Q: The target is a bacterial MerR family transcriptional regulator: MARRQASELMTEQEAAEFLGVPVVALSSWRKKGLVPAKQVPGQKGVFYEREKLQQIKQVAQKLAKLGVPSPVSAVVHKRIPVRWMTQLLGISRQRVYQLVPGSLTVENALALLERRAKGNPELERIYRALRDLHRSGQL

The starting design is a 64-residue minibinder: DERTFARRYLLLLILILDEDGENTEEKIQIAKLFFYAGMESRGVDEDEIEEVLEEFERELRRRA

The two are predicted to dock like this:
């Protein structure tokens, strides 16, 4: 007789801390059906399976390794965070500030990305996608 | 236009995530999460985001 180990359940606040995101952002995603959650009979609130949250966190880590912006920790921001650029380019925060004097605007971020994408096919594809979005007024 | 942008961005996320060949459904859900959160952070209207996700999901399922 095989026995399955139940996944650890987390409250919404615990899940938000696990993912490194604001609770309000996680709640919004759950209500839109983007993050699986469950209700436990007799208990108030929603709960999250640690295993499912771990899968999300692992994807964010894969994106960070590839230098692709990950919105998990910056969901409520309407600008490109410096942290995204460090992860995207694989360079230090200090280096970003040296290369981009002043605030990290979309234009400055694109210029930096274009320069660093030379010889990097993955970054070139991402740069072109972000550039096209900016040219069409969507970024 | 916004639909072309959103489609390209979501496709980009899926292409980057498709490393290990495991469950496509899980990858699609995670790609939708990151897509939604990214577009939301840019101030794209929620109705537009949801329209693109529905259309794109139908297209992905035809190919699966």

How does it sit?

A: Structures and outcomes here are all computed predictions, not measurements. The binder's second helix lays Ile30, Leu33, Phe34, Tyr36 and Ala37 across a largely hydrophobic patch including target Trp29, Leu34, Ile56, Val59 and Pro71. Its first helix reaches target Val59 and Val68, and Glu46 on the third forms a salt bridge with target Lys32.

Q: The first round is Leu10Ala, at a first-helix position with no lasting target contact. How would it alter engagement?

A: It strengthens predicted engagement and becomes the running best. Ala10 makes no contact either, but the binder shifts, bringing Tyr9 against target Val68 and Leu33 against target Val72. The benefit seems indirect.

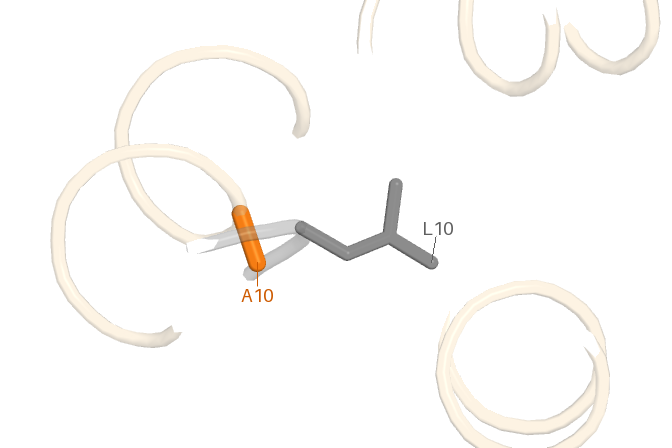
Leu10Ala, old side chain gray and new orange, with no target residue (otherwise blue) close enough to draw. The close-ups each come from a single predicted structure, whose polar contacts are dashed; the text goes by what most predictions agree on, which may be fewer bonds.

Q: Binder Ile16 touches target Lys62 and Leu63, Gln29 grazes target Leu34, and Ala37 meets target Trp29 and Pro71. Are Ile16Glu, Gln29Val and Ala37Trp beneficial?

A: No, they are predicted to be detrimental. The binder shifts, with Trp37 against target Val21 and Trp29. Added bulk or a charge at formerly hydrophobic position 16 may be responsible.

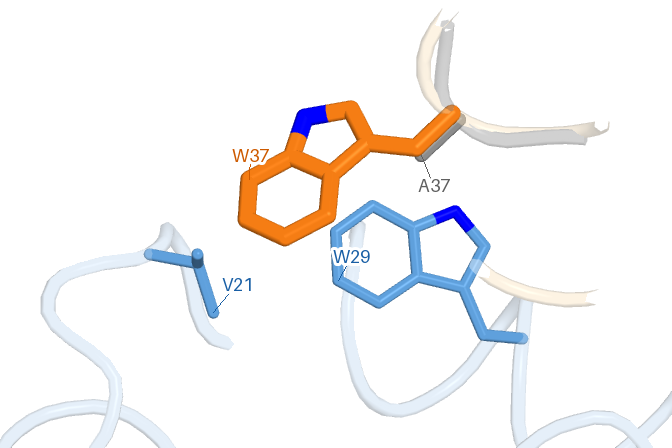
Ala37Trp with target Val21 and Trp29.

Q: Binder Tyr9 touches target Leu63 and Val68, Glu19 grazes target Lys62, and Glu46 pairs with target Lys32. Could Tyr9Phe, Glu19Asp and Glu46Arg cost some grip?

A: Yes, the modelled grip loosens. Phe9 moves to target Pro71, and Arg46 puts a positive charge beside target Lys32, plausibly turning attraction into repulsion.

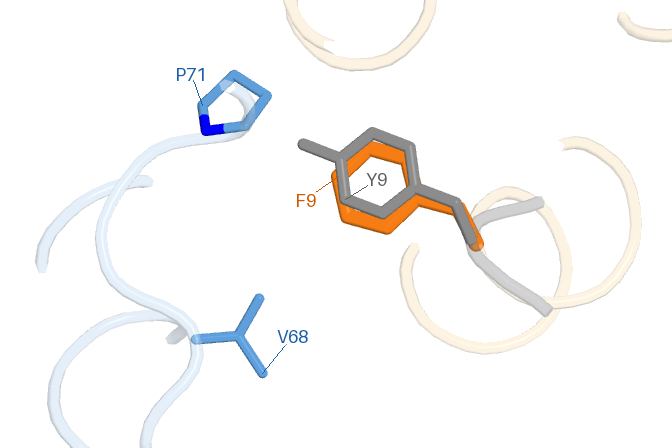
Tyr9Phe with target Val68 and Pro71.

Q: Tyr9Gly, Glu26Tyr and Phe34Thr replace that same tyrosine, a salt bridge to target Lys52, and a ring against target Ile56, Val59 and Val72. Does affinity go up or down?

A: Predicted affinity goes far down, and no reliable binding arrangement emerges. Losing two aromatic rings probably strips away too much hydrophobic packing.

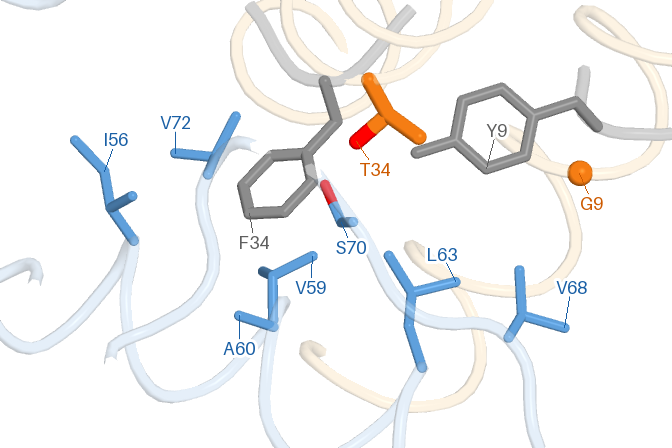
Phe34Thr and Tyr9Gly overlaid on the earlier pose, with target Ile56, Val59, Leu63 and Val68.

Q: Binder Leu33 nestles among target Trp29, Val35 and Ile56, while Gly38 skims target Pro71. Do Leu33Phe and Gly38Ala, with Glu26Asn replacing that salt bridge, weaken or strengthen binding?

A: They greatly weaken predicted binding. The binder's placement becomes uncertain, so contacts cannot single out a cause.

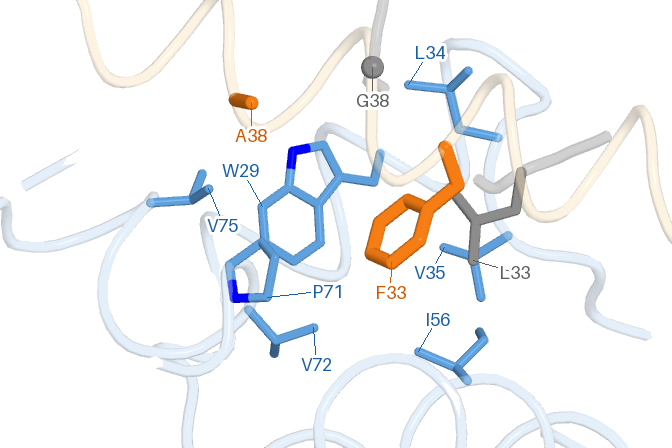
Leu33Phe and Gly38Ala with target Trp29, Ile56 and Pro71.

Q: What do Leu33His, Phe34Trp and Ala37Val, all facing the target's hydrophobic patch, do to complex formation?

A: It is predicted to be strongly disfavoured, with no trustworthy pose. Polar histidine may suit the patch poorly, and its enlarged neighbours may crowd it.

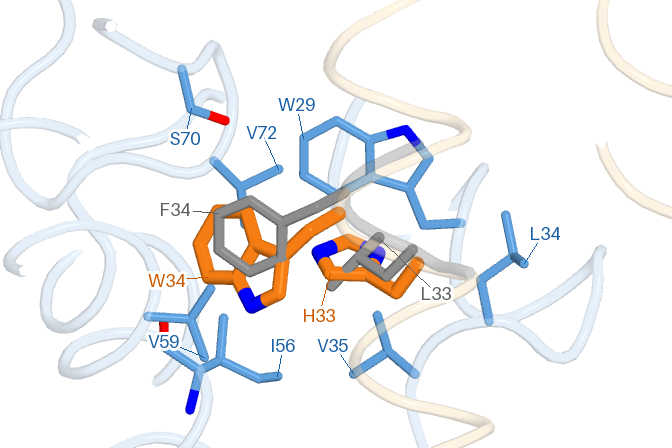
Phe34Trp and Leu33His overlaid on the earlier pose, with target Trp29, Ile56 and Val59.

Q: Binder Leu11 lacks steady contact, Leu12 touches target Leu63, Leu66 and Val68, and Ile16 meets target Lys62 and Leu63. How would Leu11Asp, Leu12Ala and Ile16Val alter engagement?

A: They strengthen computed engagement and join Leu10Ala in the running best. Val16 keeps both partners, Ala12 only brushes its own, and Leu13 gains target Leu63. Smaller side chains may let the helix settle better.

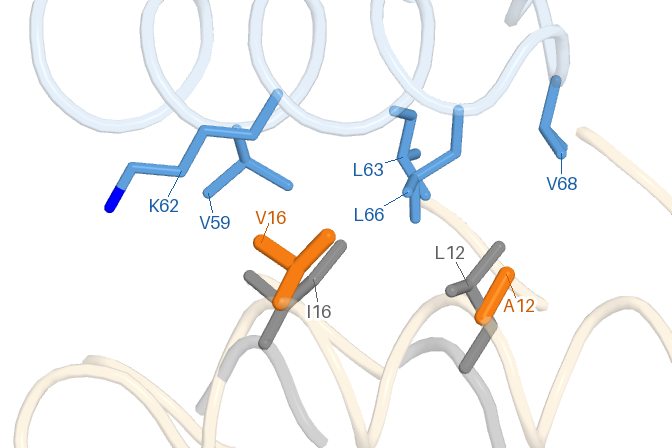
Ile16Val and Leu12Ala with target Lys62, Leu63, Leu66 and Val68.

Q: Binder Leu15 rests on target Leu66, Glu26 now grazes target Lys52 and Gln55, and Ser41 meets target Pro71. Are Leu15Gln, Glu26His and Ser41Ala beneficial?

A: No, they are predicted to be very detrimental. His26 hydrogen-bonds to target Gln55, but Gln15 scarcely reaches target Leu66. The lost hydrophobic contact may outweigh the new bond.

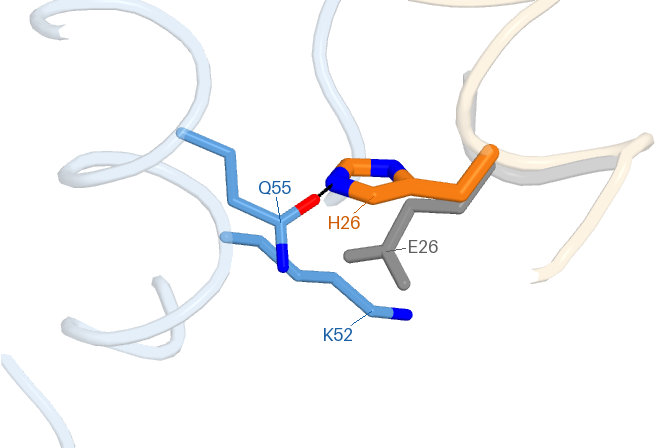
Glu26His with target Lys52 and Gln55.

Q: Binder Leu13 touches target Leu63, Tyr36 lies on target Lys32 and Leu34, and Glu40 hydrogen-bonds to target Trp29. Could Leu13Ala, Tyr36Asp and Glu40Leu cost grip?

A: Yes, the expected grip loosens sharply. Asp36 pairs with target Lys32 and Leu40 reaches target Arg79, but the binder shifts and sheds contacts with target Val59 and Val72. New polar links apparently cannot replace that packing.

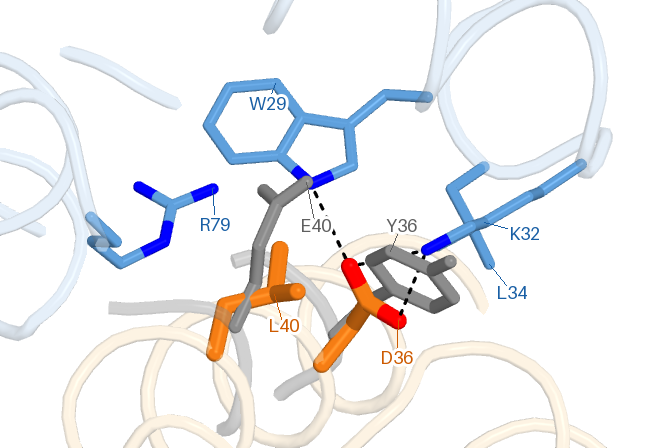
Tyr36Asp and Glu40Leu with target Trp29, Lys32, Leu34 and Arg79.

Q: Leu33Phe and Phe34Leu exchange two central residues, both touching target Ile56 and Val72, while Ala64Gln alters the binder's free end. Is affinity pushed up or down?

A: Up, in the prediction, and all three enter the running best. Phe33 keeps the leucine's partners, Leu34 retains most of the phenylalanine's, and Tyr9 gains a hydrogen bond to the backbone of target Pro69. Phe33 fared badly earlier with different companions, so a smaller neighbour may help it fit.

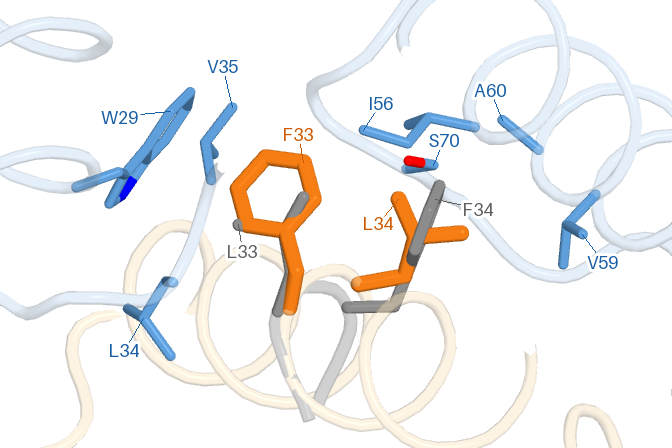
Phe34Leu and Leu33Phe with target Trp29, Val35, Ile56 and Val59.

Q: Binder Glu26 brushes target Gln55, Ala37 meets target Trp29 and Pro71, and Ser41 shares that proline. Do Glu26Ile, Ala37Val and Ser41Arg weaken or strengthen binding?

A: They weaken modelled binding considerably. Arg41 hydrogen-bonds to the proline's backbone, while binder Leu34 trades target Val72 for Pro71. Val37 keeps the same partners, but its branching may fit poorly.

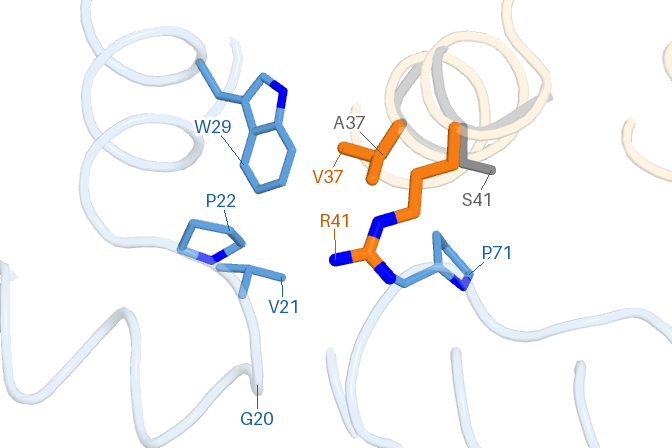
Ala37Val and Ser41Arg with target Trp29 and Pro71.

Q: Binder Ala12 touches target Val68, Val16 meets target Lys62, and Ile30 sits against target Gln55, Ile56 and Val59. What do Ala12Leu, Val16Ala and Ile30Leu do to complex formation?

A: It is predicted to be heavily disfavoured, leaving no dependable placement. All three stay nonpolar, which suggests that shape matters.

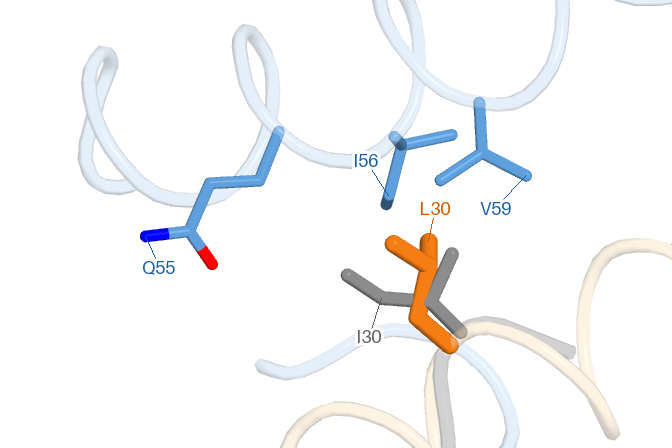
Ile30Leu overlaid on the earlier pose, with target Gln55, Ile56 and Val59.

Q: How would Phe33Trp alone, in the pocket lined by target Trp29, Val35, Ile56 and Val72, alter engagement?

A: It greatly weakens predicted engagement. Trp33 reaches target Leu19 and Leu53 but leaves Val72, while binder Ile30 loses target Gln55 and binder Leu34 loses target Ala60. The larger ring probably unseats its neighbours.

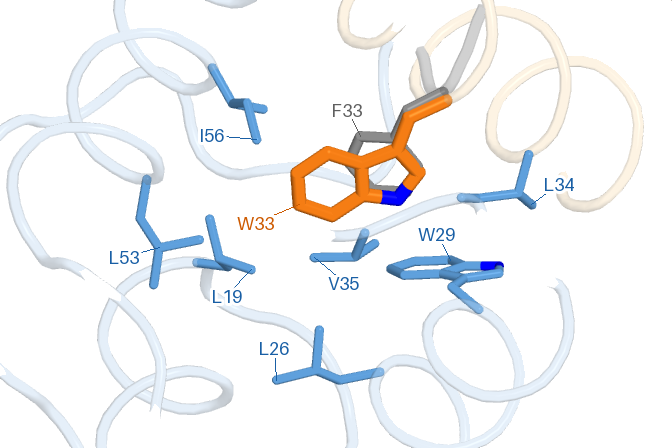
Phe33Trp with target Leu19, Trp29, Leu53 and Ile56.

Q: Leu15Val, Ile30Thr and Glu40Lys alter residues touching target Leu66, Val59 and Trp29, respectively. Are they beneficial?

A: No, they are expected to be highly detrimental, and the pose is unresolved. Reduced hydrophobic surface could contribute, as could lysine's inability to accept the tryptophan's hydrogen bond.

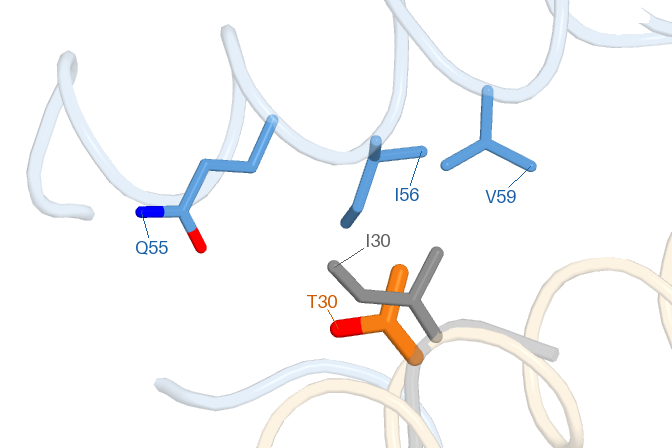
Ile30Thr overlaid on the earlier pose, with target Gln55, Ile56 and Val59.

Q: Binder Ala12 meets target Val68, Gln29 skims target Leu34, and Tyr36 covers target Trp29, Lys32 and Leu34. Could Ala12Tyr, Gln29Phe and Tyr36Met cost grip?

A: Yes, the computed grip loosens greatly. Phe29 adds packing, but Met36 keeps only target Leu34, and binder Leu15 leaves target Leu66, perhaps displaced by bulky Tyr12.

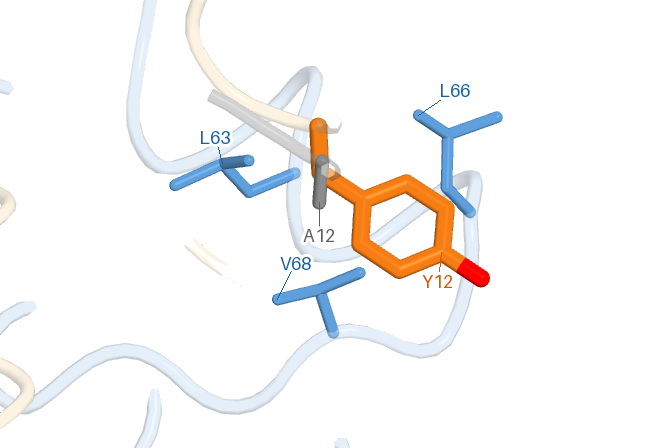
Ala12Tyr with target Leu63, Leu66 and Val68.

Q: Binder Glu26 grazes target Gln55, Ser41 touches target Pro71, and third-helix Val52 has no stable contact. Do Glu26Asn, Ser41Lys and Val52Phe push affinity up or down?

A: Neither, it seems: predicted affinity is about level, and the running best stands. Asn26 hydrogen-bonds to target Gln55 and Lys41 to the backbone of target Ser70, possibly just replacing bonds to water.

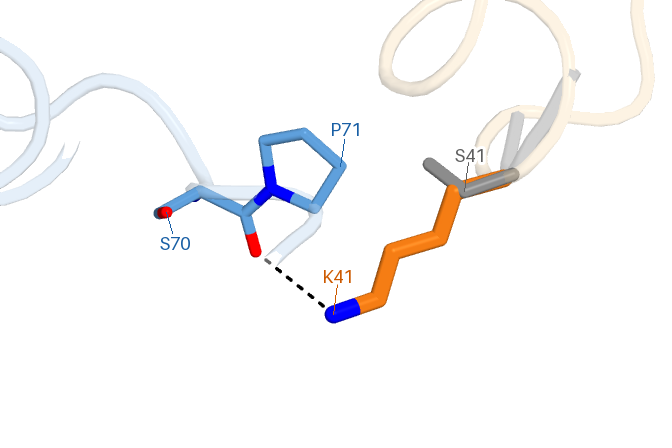
Ser41Lys with target Ser70 and Pro71.

Q: Which design is best overall?

A: It carries Leu10Ala, Leu11Asp, Leu12Ala, Ile16Val, Leu33Phe, Phe34Leu and Ala64Gln: DERTFARRYADALILVLDEDGENTEEKIQIAKFLFYAGMESRGVDEDEIEEVLEEFERELRRRQ

Its predicted binding is far better than the starting design's, and its interface is confidently modelled.

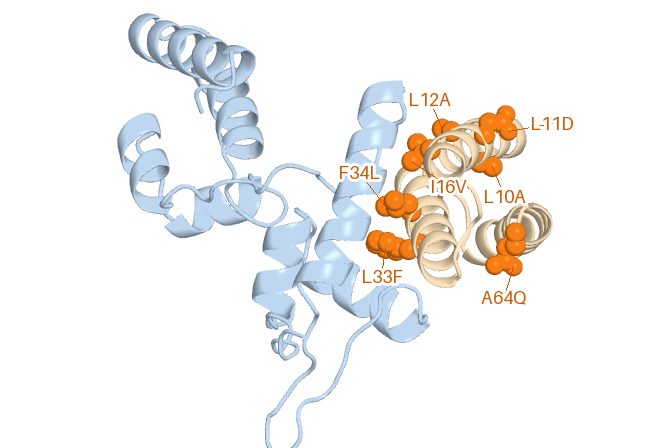
The final complex, target pale blue and binder pale orange, with changed side chains as orange spheres.

Q: What does this target want from a binder?

A: The predictions favour a closely fitted hydrophobic second helix, with Ile30, Phe33, Leu34, Tyr36 and a small Ala37 covering target Trp29, Ile56, Val59 and Pro71. On the first helix, they favour Tyr9, Leu13 and Leu15 against target Leu63, Leu66 and Val68, alongside compact residues at 10, 12 and 16. Binder Glu40 and Glu46 supply acidic partners for target Trp29 and Lys32.

They argue most directly against tryptophan at binder position 33. With less certainty, since those changes come in groups, they also discourage polar residues at 15, 30, 33 or 34, extra bulk at 12, 37 or 38, losing the ring at 36, and positive charge at 40 or 46. Overall, they favour preserving the central packing over adding hydrogen bonds around its edge.